# Reshaping a minibinder for a DnaJ-domain protein

The target is Chaperone DnaJ C-terminal domain-containing protein.

Target sequence: MKFQAKVHTPMYDHNDKKYIRLVIPENCVQIIQRMHINKTHLIQNERVDNPLDGHILTVKVPFRYRRVMCEVRGRPMQSLIKDDEVEVTADFKGVWNVGGYSGYSWVLLSASCNS

Starting binder: NVMSEEEFEAFVARKTERLQRLAQRALARVPKAGAGSAAASRRRNRILRFFVRLIRRLRRRLRRRWERARAQ

The predicted pose of the binder on its target:
């Protein structure tokens, strides 16, 4: 899924993974909610962690060997700050079920950071 | 007269898809309110949680009934 976004939260660490939070267009919000609903039968737990909060999508950034492992054009992901514009391609990995929690997973496939 | 496991899984899938379509219609009725207000987002999340619970209960109930029928 490809879209224009603004950085809400620069790349950060959580549970030994890297994430970025992006402000996304309203039409993308509606599409993502539909995609999440279509996977509700895979949710196993009552506690659901939703990566979509309003127009803010939390996306996992593939990070290994101290670098971003997905394709990045233009500026480095590490240089992005709040309100920077970025074009991203994100992949919906589906539902996860771990430790009494469930949720949805979005992973960055590529980014174009030309500002 | 008892459905095979394959037939049962197909039956459950059809029931699940009907509820998912109902959830989509419910989401479509949430107002867009310009930039997608926090209230609209909270309402969408409540709809999602409601249907997650409903689908889980339905699937659990159907499996229990099918397993009882097999044991007879």
């Amino acid at each position: 899924m490809k879209f224009q976004a603004k950085v809400h939260t620069p790349m950060y660490d959580h549970n030994d993974k890297k994430y970025i939070r992006l402000v996304i267009p309203e039409n993308c919000v509606q599409i993502i909610q539909r995609m999440h609903i279509n996977k509700t039968h895979l949710i196993q737990n009552e506690r659901v962690d939703n990566p979509l909060d309003g127009h803010i999508l939390t996306v996992k950034v593939p990070f290994r060997y101290r670098r971003v492992m997905c394709e990045v054009r233009g500026r480095p992901m590490q240089s992005l700050i709040k309100d920077d514009e970025v074009e991203v391609t994100a992949d919906f990995k589906g539902v996860w079920n771990v430790g009494g929690y469930s949720g949805y997973s979005w992973v960055l496939l590529s980014a174009s950071c030309n500002s | 007269n008892v459905m095979s496991e394959e037939e049962f899984e197909a039956f459950v899938a059809r029931k699940t898809e009907r509820l998912q379509r109902l959830a989509q219609r419910a989401l479509a009725r949430v107002p867009k309110a310009g930039a997608g207000s926090a209230a609209a987002s909270r309402r969408r999340n409540r709809i999602l949680r409601f249907f997650v619970r409903l689908i889980r209960r339905l699937r659990r109930r159907l499996r229990r009934r099918w397993e009882r029928a097999r044991a007879q």

All structures and binding effects here are computed predictions, not laboratory measurements.

## Phe11→Tyr, Gln24→Asp and Arg44→Glu

In the starting binder, our baseline, Phe11 makes no lasting contact, Gln24 rests on target Arg34, and Arg44 forms a salt bridge with target Glu26 while touching target Gln33.

The variant is predicted to associate less readily. No reliable pose emerges; repulsion between Glu44 and target Glu26 is only one possible cause.

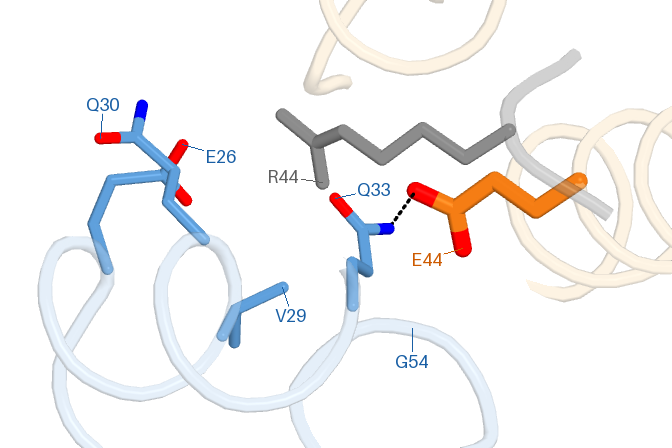
Arg44→Glu near target Glu26 and Gln33, with the old side chain gray, the new one orange and target residues blue. These views use one predicted model apiece and draw its polar contacts as dashes; some don't hold up in repeat predictions, and the text doesn't count them.

## Arg44→Leu

This replacement changes only the arginine paired with target Glu26.

The prediction classes it as affinity-preserving, and the baseline stands. Leu44 still touches target Gln33, so the salt bridge looks dispensable.

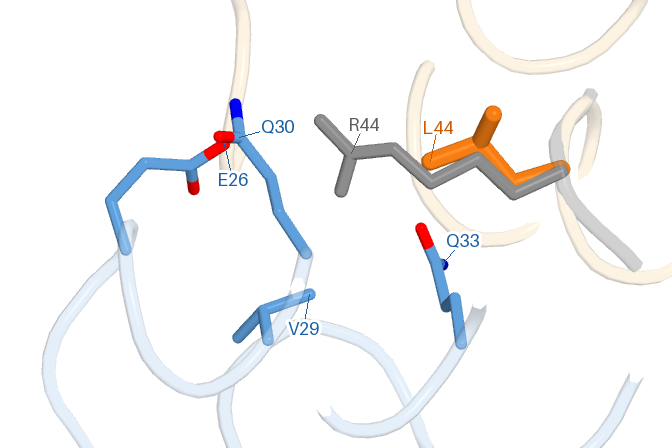
Arg44→Leu beside target Glu26 and Gln33.

## Glu9→Asp, Gln24→Arg and Arg44→Gln

Binder Glu9 has no steady partner, Gln24 meets target Arg34, and Arg44 pairs with target Glu26.

Following these replacements, the binder is expected to bind more tightly and becomes the baseline. Arg24 adds target Ile37 and a hydrogen bond to target Asn38. Asp9 stays free and Gln44 only grazes the surface, so Arg24's reach is a plausible, though unisolated, explanation.

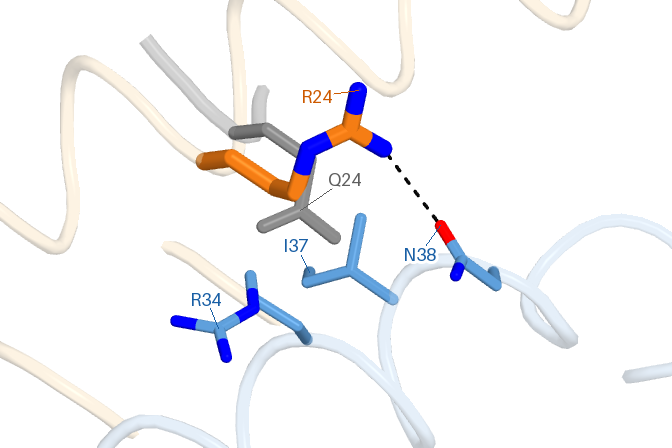
Gln24→Arg with target Arg34, Ile37 and Asn38.

## Gln20→Arg, Arg24→Asp and Lys32→Ala

Binder Gln20 hydrogen-bonds to target Thr40, His41 and the Ile37 backbone. Arg24 spans target Arg34, Ile37 and Asn38, and Lys32 touches target Glu26.

This design performs worse in the model. Arg20 loses those hydrogen bonds and Asp24 keeps only target Arg34, perhaps outweighing Ala32's new backbone bond to target His55.

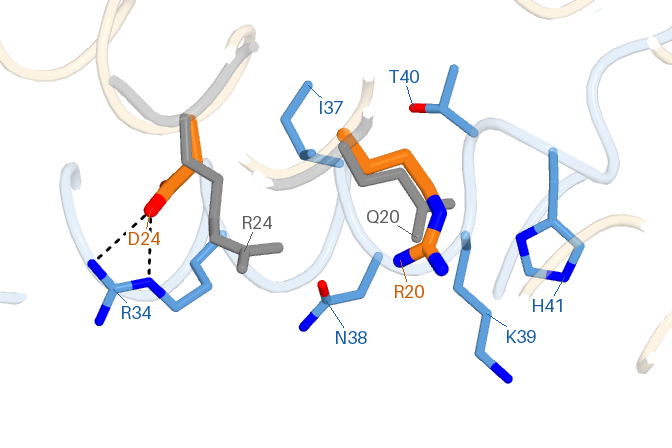
Gln20→Arg and Arg24→Asp along target Arg34, Ile37, Asn38 and His41.

## Gln20→Thr, Arg49→Val and Val52→Trp

Binder Gln20 bonds to the target helix, Arg49 skims target Val48, and Val52 sits against target Thr40 and Ile43.

The combination is likely a large setback for predicted binding, and it yields no dependable pose. Tryptophan may overfill the valine's space, but the three effects cannot be separated.

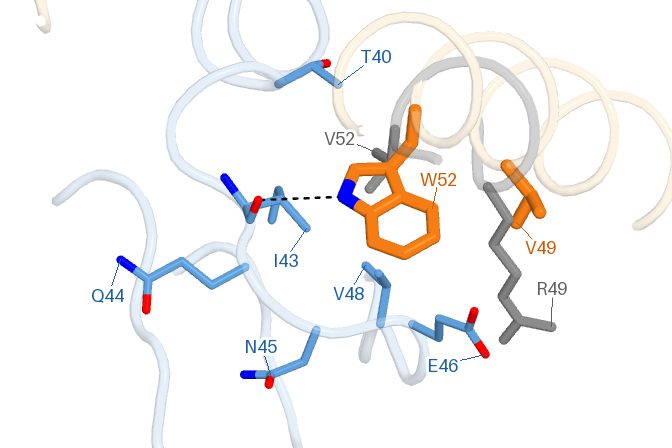
Val52→Trp and Arg49→Val near target Thr40, Ile43 and Val48.

## Leu48→Phe

On the binder's second helix, Leu48 only brushes target Ile37, Thr40, Val48, Asn50 and Tyr104.

Computed affinity comes out ahead, and the replacement is kept. Phe48 settles against target His36, Ile37, Asn50 and Tyr104, apparently filling a hollow that leucine leaves partly empty.

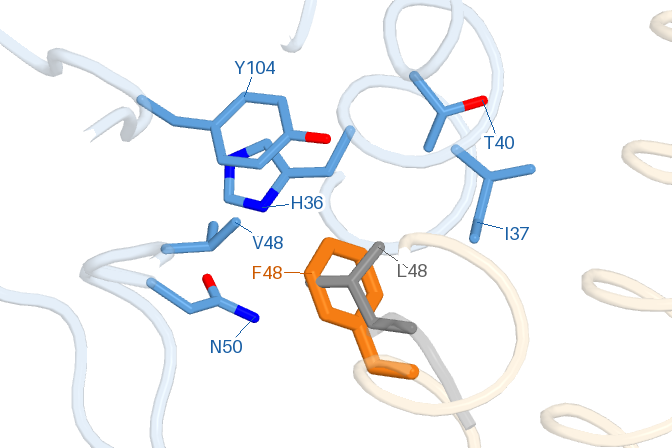
Leu48→Phe among target His36, Ile37, Asn50 and Tyr104.

## Leu27→Phe, Gln44→Lys and Arg56→Lys

Binder Leu27 contacts target Gln33 and Ile37, while binder Gln44 hardly engages. Arg56 bonds to the backbone of target Gln44 and pairs with target Glu46.

The modelled variant associates far less readily. Without a trustworthy pose, contacts cannot say why.

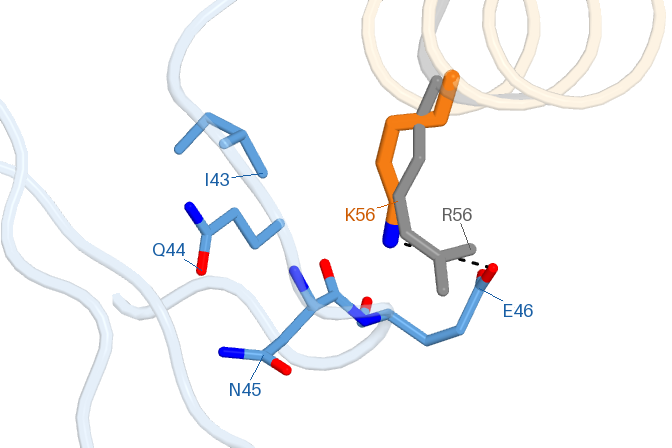
Arg56→Lys beside target Ile43 through Glu46.

## Gln20→Trp, Gln44→Lys and Arg56→Gln

Binder Gln20 hydrogen-bonds to the target helix and Arg56 to the following loop; binder Gln44 is peripheral.

The prediction marks this design as strongly affinity-lowering, with no settled pose. Changing two polar anchors at once may be responsible.

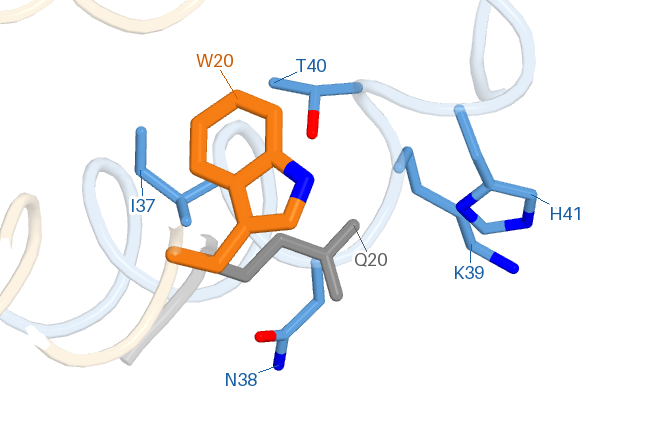
Gln20→Trp, laid onto the baseline pose, near target Ile37, Asn38, Thr40 and His41.

## Ala13→Tyr

Ala13, on the binder's first helix, has no regular target contact.

With tyrosine there, the binder is predicted to hold far more tightly and becomes the baseline. Tyr13 and Val12 now lie against target His41, and Asp9 reaches target Leu42. The ring seems to extend the interface, even as Gln20 gives up hydrogen bonds.

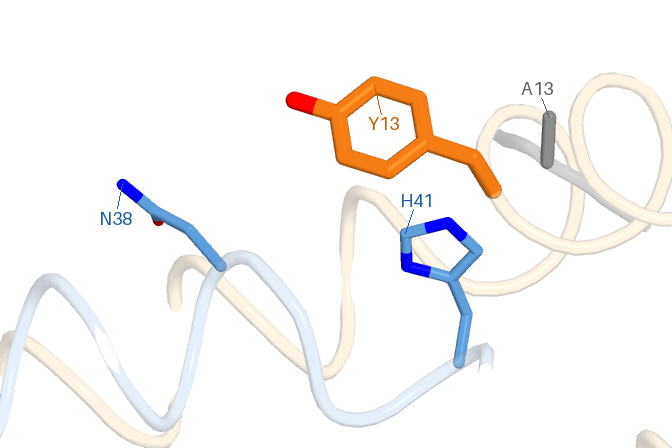
Ala13→Tyr with target Asn38 and His41.

## Arg59→Trp

Binder Arg59 donates a hydrogen bond to the backbone of target His41.

Against the target, the variant fares far worse in prediction. Trp59 leans on target Gln44 instead, and Val52 leaves target Thr40. The rigid ring probably cannot reproduce arginine's bond near the end of the target helix.

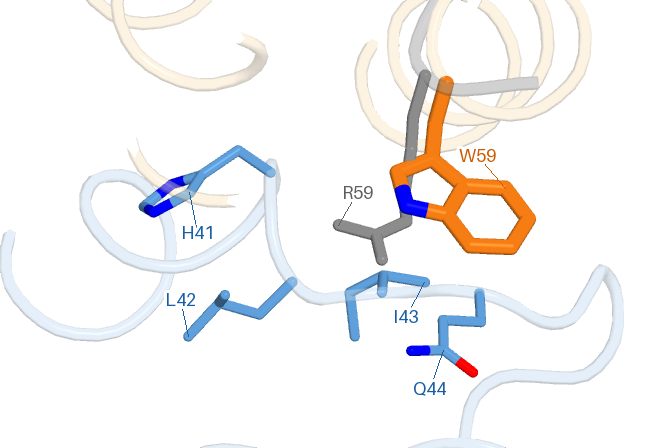
Arg59→Trp near target His41 through Gln44.

## Gln20→Arg, Arg24→Leu and Pro31→Ala

Binder Gln20 now touches only target Ile37, Arg24 spans target Arg34, Ile37 and Asn38, and Pro31 has no stable partner.

This is a likely improvement in modelled binding, and all three carry forward. Arg20 takes over the bond to target Asn38, Leu24 covers target Arg34 and Ile37, and binder Ala35 reaches target Glu26. Positions 20 and 24 may divide the polar and nonpolar work better, though removing proline could also matter.

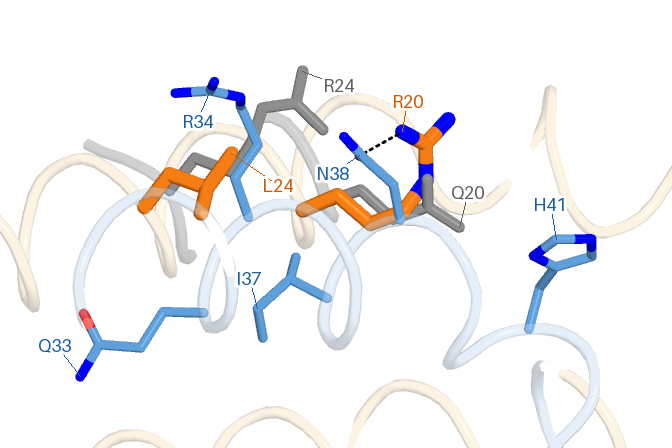
Arg24→Leu and Gln20→Arg facing target Arg34, Ile37 and Asn38.

## Thr16→Leu

Binder Thr16 makes only glancing contact with target His41.

Predicted affinity falls far behind the baseline. Leu16 finds no steady partner, and Arg20 loses its bond to target Asn38. Leucine may disturb its neighbours, but the contacts hardly explain so large a drop.

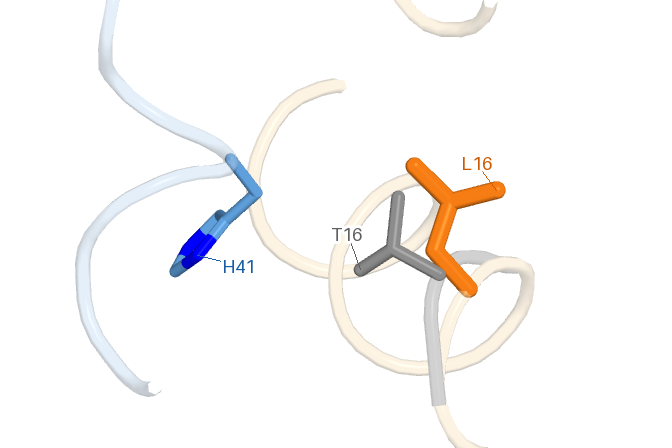
Thr16→Leu beside target His41.

## Asp9→Leu, Val52→Asn and Arg56→Met

Binder Asp9 touches target Leu42, Val52 meets target Thr40, and Arg56 runs along target Ile43 through Glu46.

The variant is expected to associate much less readily. Leu9 and Asn52 keep their partners, but Met56 cannot bond to the target backbone, and Arg59 shifts from target His41 to Ile43. The lost bonds, or polarity at 52, could contribute.

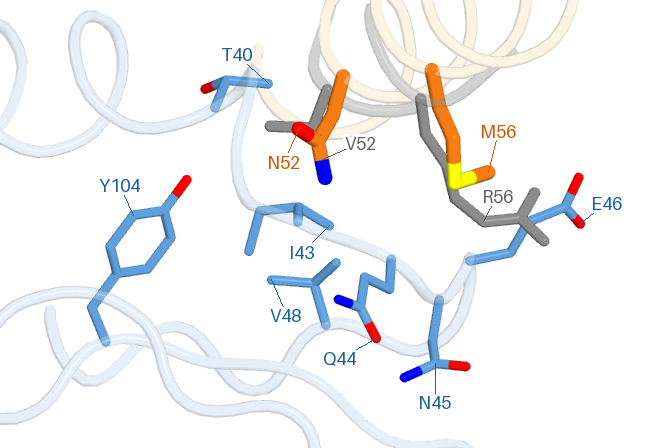
Arg56→Met and Val52→Asn near target Thr40 and Ile43 through Glu46.

## Arg20→Tyr

Binder Arg20 lies across target Ile37 and bonds to target Asn38.

The replacement is computed to be sharply affinity-lowering. Tyr20 gains hydrogen bonds to target His41, but the Asn38 bond goes and binder Ala23 leaves target Ile37. The ring may shift how the helix sits.

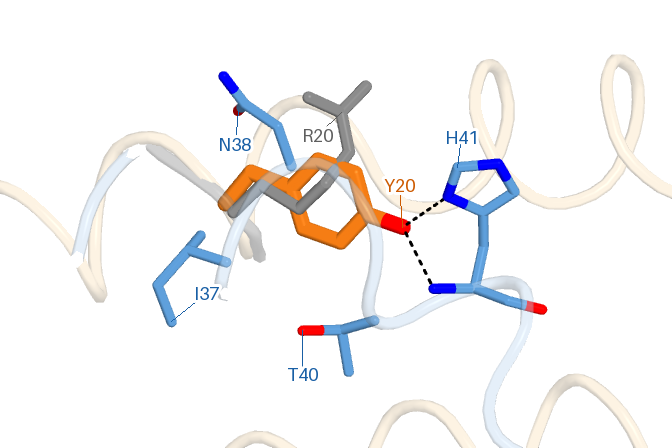
Arg20→Tyr with target Ile37, Asn38 and His41.

## Asp9→Val, Tyr13→Trp and Gln44→Ile

Binder Asp9 and Tyr13 rest on target Leu42 and His41 respectively, and binder Gln44 grazes target Gln33.

After these replacements, predicted binding is far weaker. Trp13 reaches target Asn38 as well as His41, but Val9 makes only faint contact and Val12 loses target His41. Ile44 stays marginal. The larger ring may unsettle this patch, though it is not tested alone.

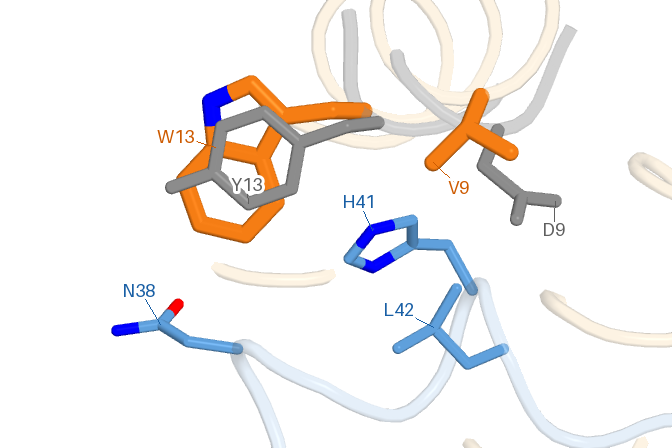
Tyr13→Trp and Asp9→Val around target Asn38, His41 and Leu42.

## Arg56→Lys

Binder Arg56 follows the target loop, bonding to the backbone of target Gln44.

In the model, lysine performs on par with the baseline, which keeps arginine. Lys56 bonds to the backbone of target Asn45 and Glu46, suggesting that either long, positive side chain serves.

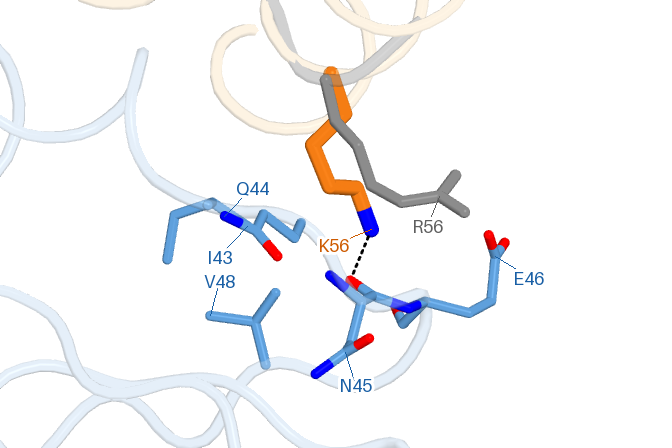
Arg56→Lys along target Ile43 through Glu46 and Val48.

## Tyr13→Leu, Leu24→Asp and Phe48→Leu

Binder Tyr13 covers target His41, Leu24 covers target Arg34 and Ile37, and Phe48 fills the hollow by target Tyr104.

The prediction is a major setback. Leu13 keeps its partner, but Leu48 retains only target Asn50, and Asp24 trades target Ile37 for a salt bridge with target Arg34. Lost packing probably outweighs the new charge pair.

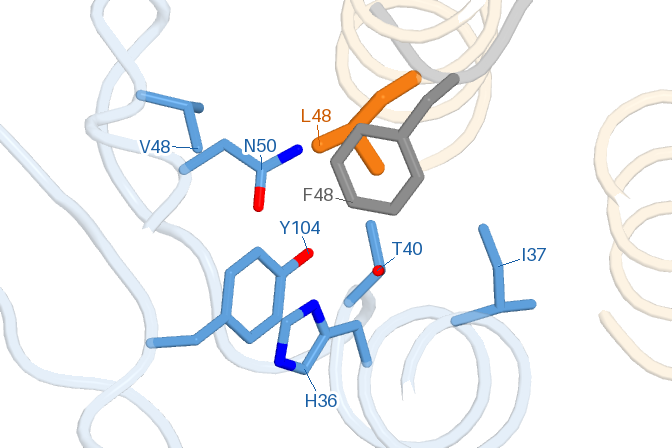
Phe48→Leu among target His36, Ile37, Asn50 and Tyr104.

## Arg20→Gln, Ala38→Pro and Ser41→Asp

Binder Arg20 engages target Ile37 and Asn38, Ala38 has no steady contact, and Ser41 skims target Gly54 and His55.

Modelled affinity comes out even, so the baseline stays. Gln20 keeps target Ile37 without the Asn38 bond, Pro38 remains free, and Asp41 bonds to target His55, possibly compensating.

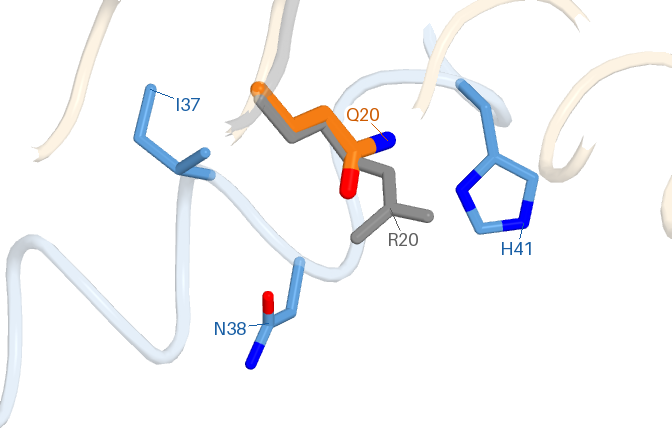
Arg20→Gln near target Ile37, Asn38 and His41.

## Arg20→Leu

Binder Arg20 offers its aliphatic stem to target Ile37 and a polar group to target Asn38.

The leucine variant is predicted to associate less readily. Leu20 preserves the packing but cannot form the hydrogen bond, which probably accounts for the loss.

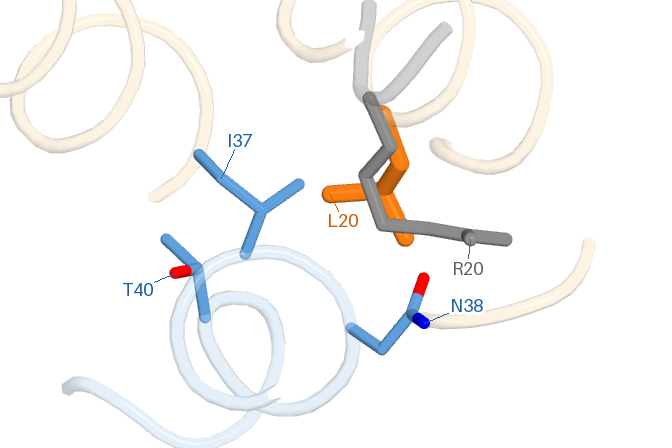
Arg20→Leu beside target Ile37, Asn38 and Thr40.

## The resulting binder and the target's preferences

The best design comes from the Gln20→Arg, Arg24→Leu and Pro31→Ala step and also carries Asp9, Tyr13, Gln44 and Phe48. It is predicted to bind far better than the start, with a confidently modelled interface.

Final binder: NVMSEEEFDAFVYRKTERLRRLALRALARVAKAGAGSAAASRRQNRIFRFFVRLIRRLRRRLRRRWERARAQ

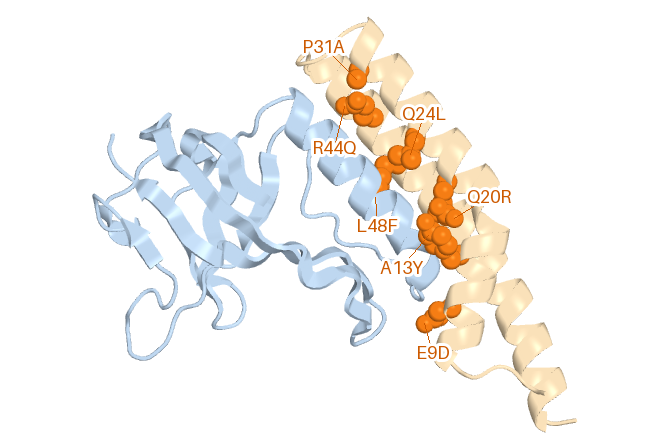
The final complex, with the target pale blue, the binder pale orange and side chains that differ from the start as orange spheres.

The predictions favor two binder helices packed around the target helix bearing Ile37 and His41. The clearest gains come from aromatic rings: Tyr13 against target His41, and Phe48 among target His36, Ile37, Asn50 and Tyr104. Binder Ala23, Leu24, Leu27, Val52 and Ile55 supply the surrounding nonpolar surface.

They also favor flexible hydrogen-bond donors on the binder: arginine or perhaps glutamine at 20, arginine or lysine at 56, and arginine at 59. The salt bridge from binder position 44 appears optional.

On their own, leucine at 16 or 20, tyrosine at 20 and tryptophan at 59 are disfavored. Aspartate at 24 and tryptophan or asparagine at 52 are also suspect, although they appear only alongside other replacements.